# Side chains at the helix and tail of a DUF4439 protein

A leucine closes the chain of the target, a DUF4439 domain-containing protein from Nocardioides. It ends a looping tail that, together with the preceding helix, formed the site for an 80-residue minibinder. All structures here were computed rather than measured, as was every judgement that binding rose, fell or held.

Target sequence: MSAVALQEALAAEHAAIFLHSALGARTSRSDAPDLAEALTAAYRVHLQRRSRLIARLDQLGADPIAAEPGYRIPADLNGTGAVRRRALRVERDCAATYAHLVATTTGTDRDLGISWLVDAATRELDFGGKPRRLPGL

Starting binder: SEQFQRIWQKMVRVGYRFRKLGKRVDTPPVRKGIAAFQRFSLSFLHADITPENAEAKYQKFAKELDELDKLVAELEEAAA

Predicted structure:
């Protein structure tokens, strides 16, 4: 039963949506156009993932976990470097949930996990990451 | 295995290049390249690796990924 891993991924996506929105609000498009675009693109992807996870959990008869009322935003998000580092951590956290989904599921849930694991891992590079070893393997 | 991790890390680099290219170039060759990368990633991450087939499988995946690496470079050059 894959609902536990799907719920963990959904919880991470809720946090990612909130944090990318907040990081985007702290990023000047004129001063840092590439970072601003990467944050906007990531935000849109996280919205799409959230919708797909909710729909899949509904199909399984599970009650999708709700977003928290708010998430802690570091007070020291000064400059594009700090924004990049925080966004990188968001992508790494999501990647870990999809690695877990891949490791614990089969069929279409595993295919979904593979696709989103690869996307999250490549998105880390948008925020200054370098390719890492695959977690859990 | 270290072979798996080398292929995985290169796959992430190649995937990133396809995504960046696809954001600025939307043509049939670029779309086909992205689809080929996606099929590779599924094939690689689904593979049933045993001690008996590991070397052959990793050699095959490394070759396929090298072909995708060359393809993304060709597509990047054509778009320059």

The binder's first helix lay across the target's tail (P131 to L137) and the helical stretch from L117 to D126, while its second helix covered R110, D111, I114 and V118. Each trial edited the template, meaning the best design so far. Edited residues always belong to the binder.

## The first helix against the target's helix and tail

The first trial combined G15→A and R19→S. G15 had grazed the target's T122, while R19 had formed salt bridges with D119 and D126, hydrogen-bonded to T122 and lain against R123. The binder bearing these edits was predicted to stick far worse than the template. A15 only brushed V118 and T122, and S19 made no lasting contact. Serine was probably too short to replace arginine, although the alanine may have shared the blame.

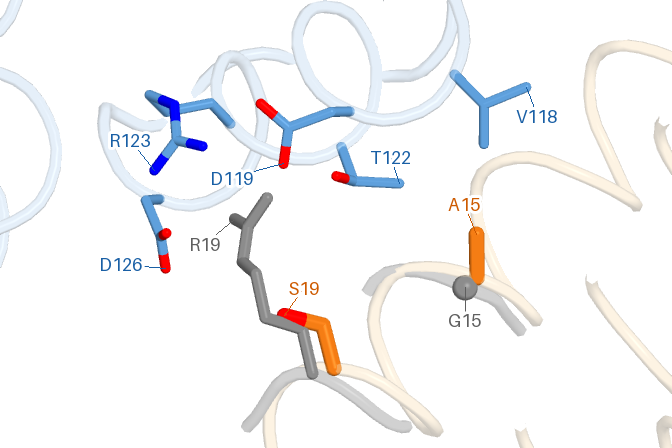
R19→S and G15→A near the target's V118, D119, T122, R123 and D126, with old side chains in gray, new ones in orange and target residues in blue. In every panel, a dashed line is a polar contact in that particular model; some don't hold up in repeat predictions, and the text doesn't count them.

The next trial made W8→V and Q9→V. W8 had rested against the target's L117, A121 and L134 and hydrogen-bonded to the backbone of R132; Q9 had touched P131 and R132. According to the model, the pair likely diminished binding greatly. The binder could no longer be placed reliably on the target. Valine lacks both the broad ring and the hydrogen-bond donor of tryptophan, which suggested the loss of an anchor, but the edits were not tested apart.

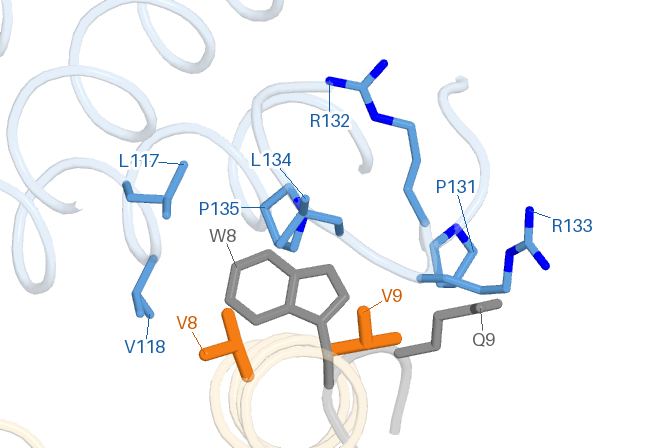
W8→V and Q9→V near the target's L117, P131, R132 and L134.

M11→I, at a residue that had skimmed the target's V118, came with R19→Q, at the arginine spanning D119 to D126. Where these edits were made, predicted affinity slipped. I11 had no persistent contact, and Q19 hydrogen-bonded to T122 and D126 without salt bridges. Glutamine may have covered this surface less fully, or the branched isoleucine may have suited the helix less well.

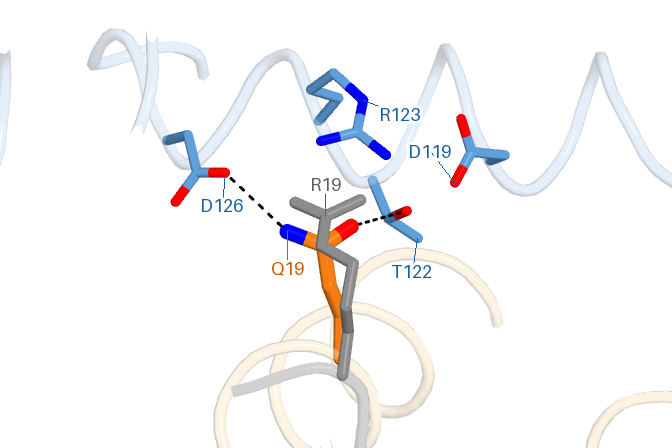
R19→Q near the target's D119, T122, R123 and D126.

## The edges of the site and the second helix

E2→Y replaced a glutamate paired with the target's R133, and H46→Y a histidine that touched R110 and I114 and hydrogen-bonded to D111. When it came to this pair, computed binding stayed about where it was. Y2 left the interface, while Y46 kept the histidine's partners and added a hydrogen bond to the backbone of G107. Either both changes mattered little or they offset each other.

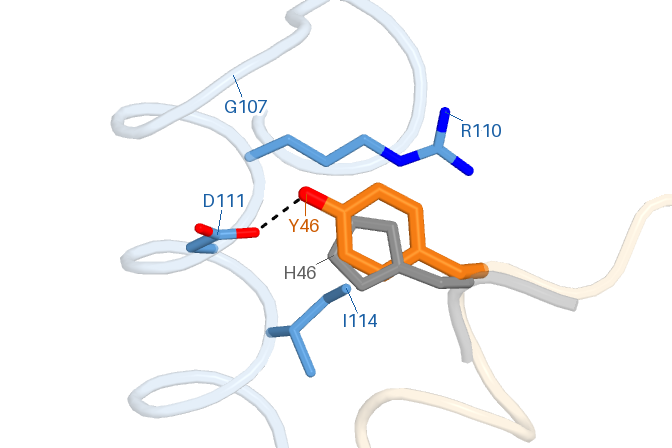
H46→Y near the target's G107, R110, D111 and I114.

L42→A and L45→P changed two leucines that had leaned on the target's I114. With these edits, recognition was expected to deteriorate sharply. A42 lost contact, though P45 still met I114, and the binder's W8 lost its hold on A121 and R132. Proline disrupts helices and alanine offers little nonpolar surface, so either could have loosened the fit.

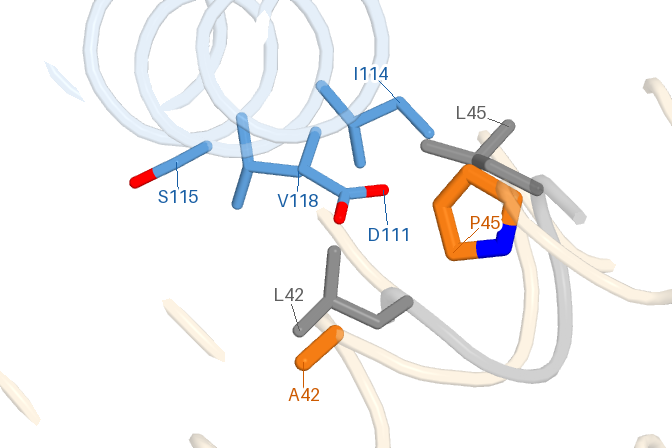
L45→P and L42→A near the target's D111, I114 and V118.

## Around the target's aspartates

R19→E reversed the charge facing the target's D119 and D126, and L42→I reshaped the leucine beside I114. The predicted verdict was much weaker binding. E19 gained a salt bridge with R123 and still hydrogen-bonded to T122, but sat close to both aspartates; I42 scarcely reached I114. Charge repulsion and poorer packing were both plausible causes.

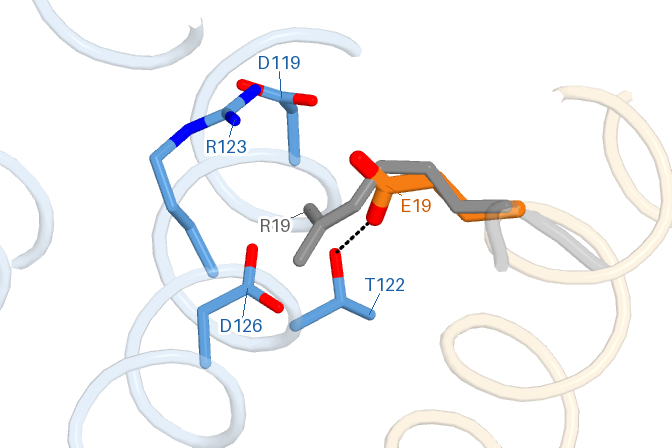
R19→E near the target's D119, T122, R123 and D126.

Y16→E, made alone, removed a ring that had lain over the target's T122, L125 and D126. This binder was predicted to stick worse than the template. E16 still touched T122 and L125 but brought a negative charge near D126, and the binder's R19 lost its salt bridge with D119. An acid appeared ill suited to this spot, and losing the ring may have added to the cost.

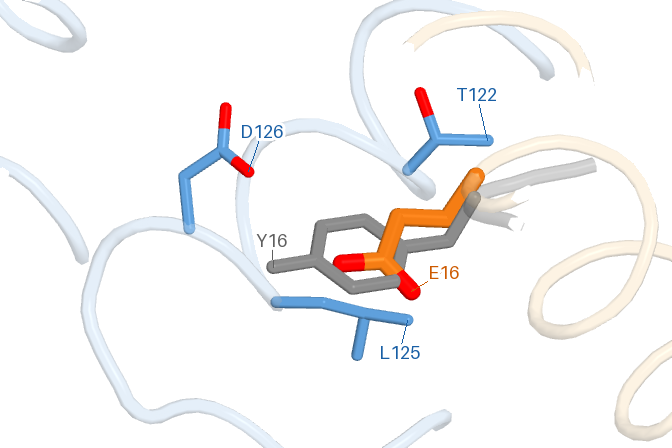
Y16→E near the target's T122, L125 and D126.

R19→F exchanged the arginine's network with the target's D119, T122 and D126 for a nonpolar ring. It came with K57→Y in the third helix, which had no stable target contact. The model indicated that the pair likely enhanced binding, and both edits entered the template. F19 lay against T122, and Y57 stayed off the interface. Elsewhere, the binder's Q5 and W8 settled against L137, and S1 formed a backbone hydrogen bond with it. The arginine's salt bridges thus seemed dispensable. A ring may have covered T122 well without approaching R123 with a like charge, but an indirect contribution from Y57 could not be excluded.

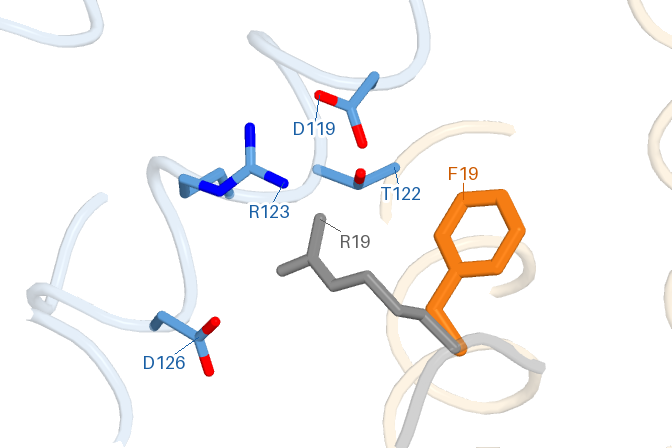
R19→F near the target's D119, T122, R123 and D126.

## Along the target's terminal leucine

F4→N altered a residue that now rested on the target's L137. Where this edit was made, modelled affinity fell. N4 made only glancing contact with L137, and the backbone hydrogen bond from the binder's S1 disappeared. A small polar amide was probably a poorer neighbour for leucine than the ring had been.

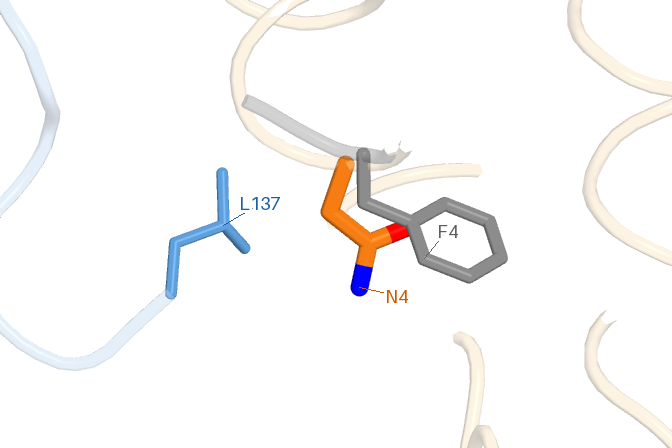
F4→N beside the target's L137.

Q5→N shortened a residue that touched the target's R133 and L137 and hydrogen-bonded to the backbone of L134. Alongside it, Y16→H changed the ring that covered T122 and L125 and by then hydrogen-bonded to D126. For this pair, predicted binding got better, and both edits were carried forward. N5 kept the glutamine's contacts and added a hydrogen bond to the backbone of L137, although the binder's F4 lost touch with that leucine. H16 retained T122, L125 and the bond to D126. The shorter amide may have fitted the tail more closely, and histidine, unlike glutamate, supplied a ring without a negative charge. Neither could be credited alone.

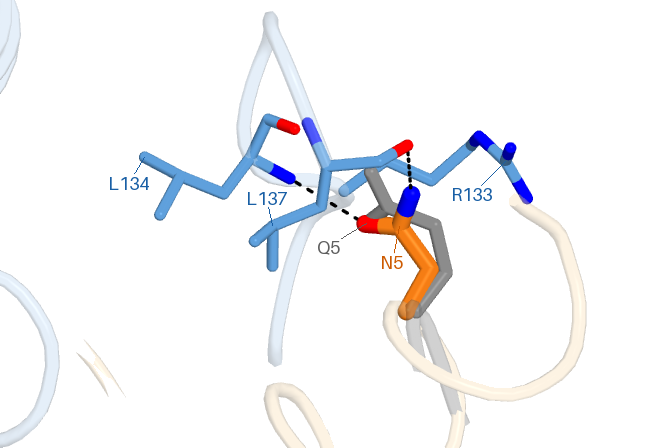
Q5→N near the target's R133, L134 and L137.

## The nonpolar patch and its borders

L45→F enlarged a residue that had touched the target's I114 and made a backbone hydrogen bond to R110. Recognition was expected to improve, and the edit joined the template. F45 kept both interactions and extended to L117 and L134, while the binder's W8 gained V118. Although the binder's H46 drew back from R110 and I114, the larger ring apparently compensated by filling nonpolar space between the target's helix and tail.

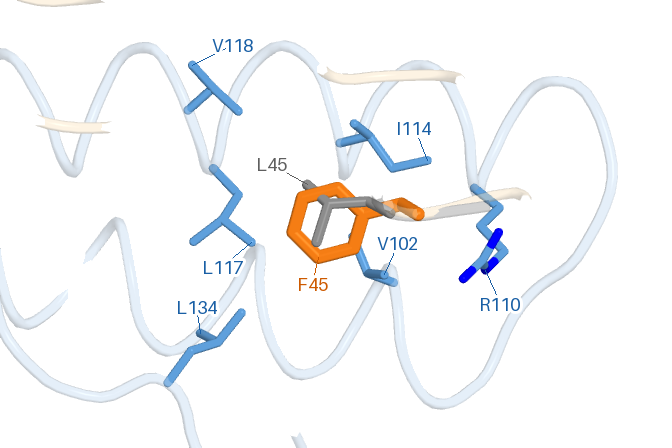
L45→F near the target's R110, I114, L117 and L134.

N5→V removed the amide bonded to the backbone of the target's L134, and V12→Y enlarged a valine nestled among A121, T122, L125 and P131. The computed verdict was far poorer binding. No trustworthy arrangement of the complex emerged. Tyrosine may have overfilled the valine's niche, and valine at position 5 could not have made the amide's hydrogen bond.

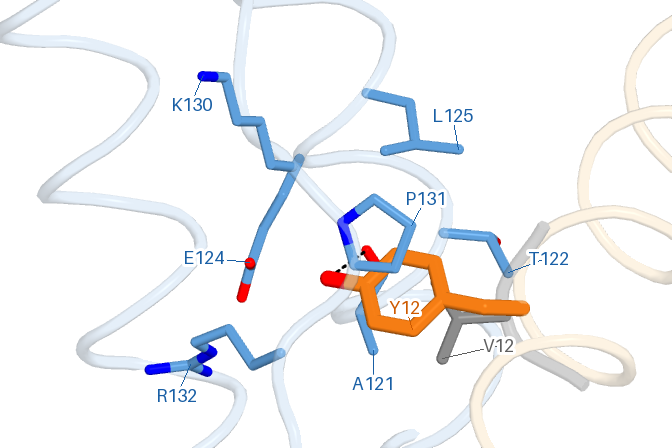
V12→Y near the target's A121, T122, L125 and P131.

## The binder's amino terminus

S1→Y changed the first residue, whose backbone had hydrogen-bonded to that of the target's L137. The resulting binder was predicted to stick far worse than the template. Y1 found no regular partner, and the binder's W8 and F44 also lost L137. Since the original bond involved only backbone atoms, the bulky ring presumably acted by disturbing how the chain ends met.

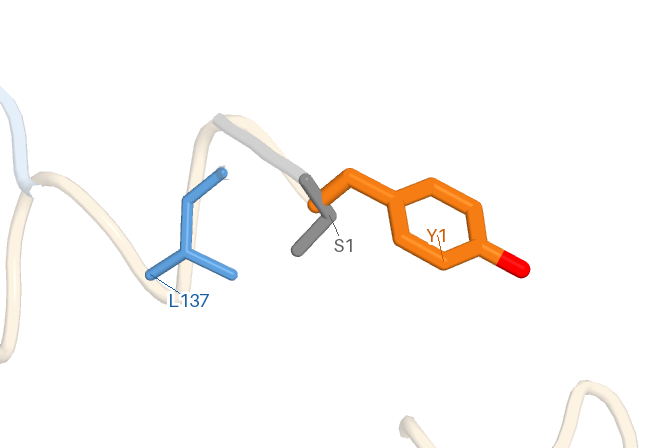
S1→Y beside the target's L137.

E2→K reversed the charge of the glutamate paired with the target's R133. By the model's account, this likely had little effect on binding, and the template was retained. K2 only brushed R133. As the earlier tyrosine had suggested, this salt bridge seemed to contribute little, perhaps because water competes well for charges at an interface's rim.

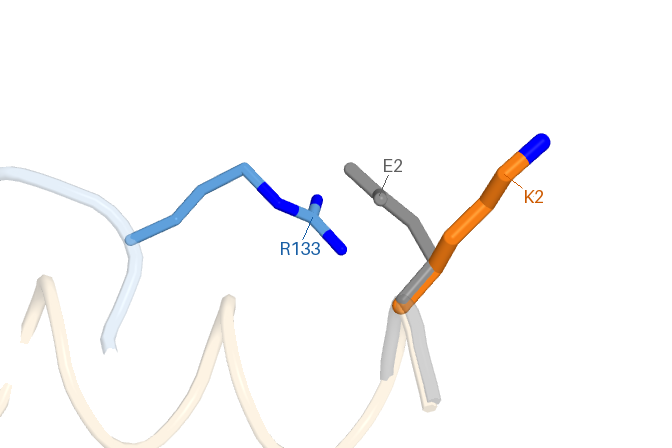
E2→K beside the target's R133.

## The groove between helix and tail

L42→A trimmed a leucine touching the target's D111 and I114, while F45→Y added a hydroxyl to the ring against I114, L117 and L134. Where these edits were made, predicted affinity dropped steeply. A42 hardly met I114. Y45 kept I114 and L117 and reached V102 and L137, but lost L134, and the binder's S1 and N5 lost contacts with L137. The hydroxyl may have been unwelcome in nonpolar surroundings, though L42→A had also featured in an earlier large decline.

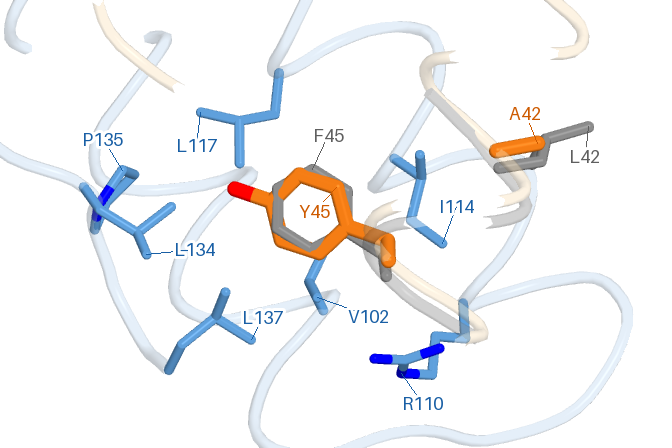
F45→Y and L42→A near the target's V102, I114, L117, L134 and L137.

V12→W and F44→W introduced larger rings at the valine among the target's A121, T122, L125 and P131 and at a phenylalanine that had come to touch L137. With this pair, computed binding got much worse. The binder again had no dependable placement. Crowding at position 12 would explain both this result and that with tyrosine, but each came with a second edit.

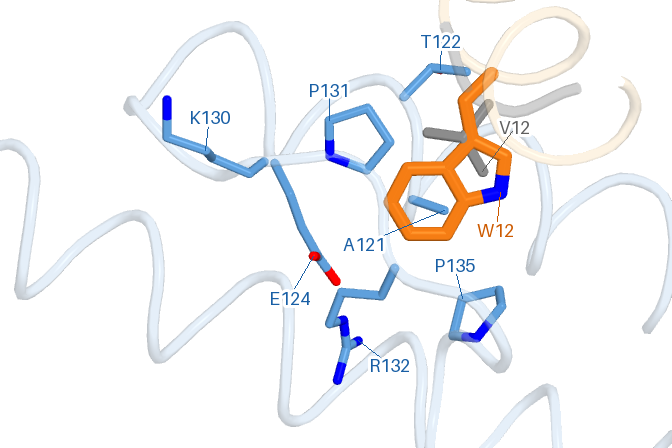
V12→W near the target's A121, T122 and P131.

## What the target favors

The best design carried Q5→N, Y16→H, R19→F, L45→F and K57→Y. It was predicted to bind far better than the starting binder, with a confidently modelled interface.

Final binder: SEQFNRIWQKMVRVGHRFFKLGKRVDTPPVRKGIAAFQRFSLSFFHADITPENAEAYYQKFAKELDELDKLVAELEEAAA

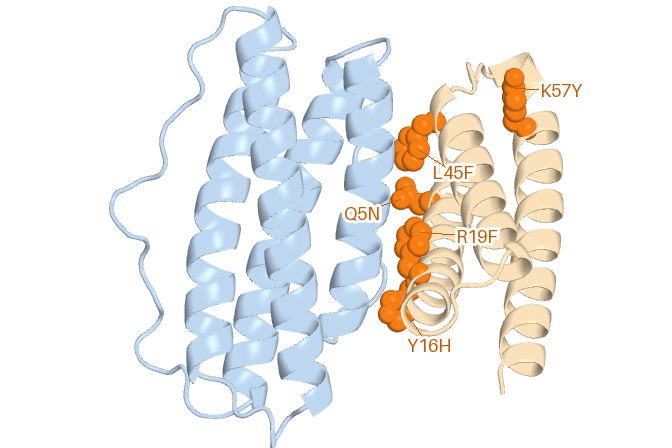
The final complex, with the target in pale blue, the binder in pale orange and side chains that differ from the start as orange spheres.

The predictions favored a nonpolar core joining the target's helix to its tail. The binder's W8 lay against L117, V118, A121, L134 and L137, and F45, the clearest isolated gain, spanned I114, L117 and L134. Around them, the preferred designs kept a compact valine at position 12 and a leucine at 42, though neither was tested alone.

Along the target's tail, the predictions favored a small first residue, phenylalanine over asparagine at position 4, and an amide at 5 able to bond to the backbone. Near the target's T122 and D126, they favored a hydrogen-bonding ring at 16 and phenylalanine at 19, the latter seen only together with Y57. Position 2 tolerated either charge.

The changes to avoid, on these predictions, were acids facing the target's aspartates and bulk at position 1. Less certainly, because they came in pairs, the same held for large rings at 12, smaller residues at 8 or 42, and proline or tyrosine at 45.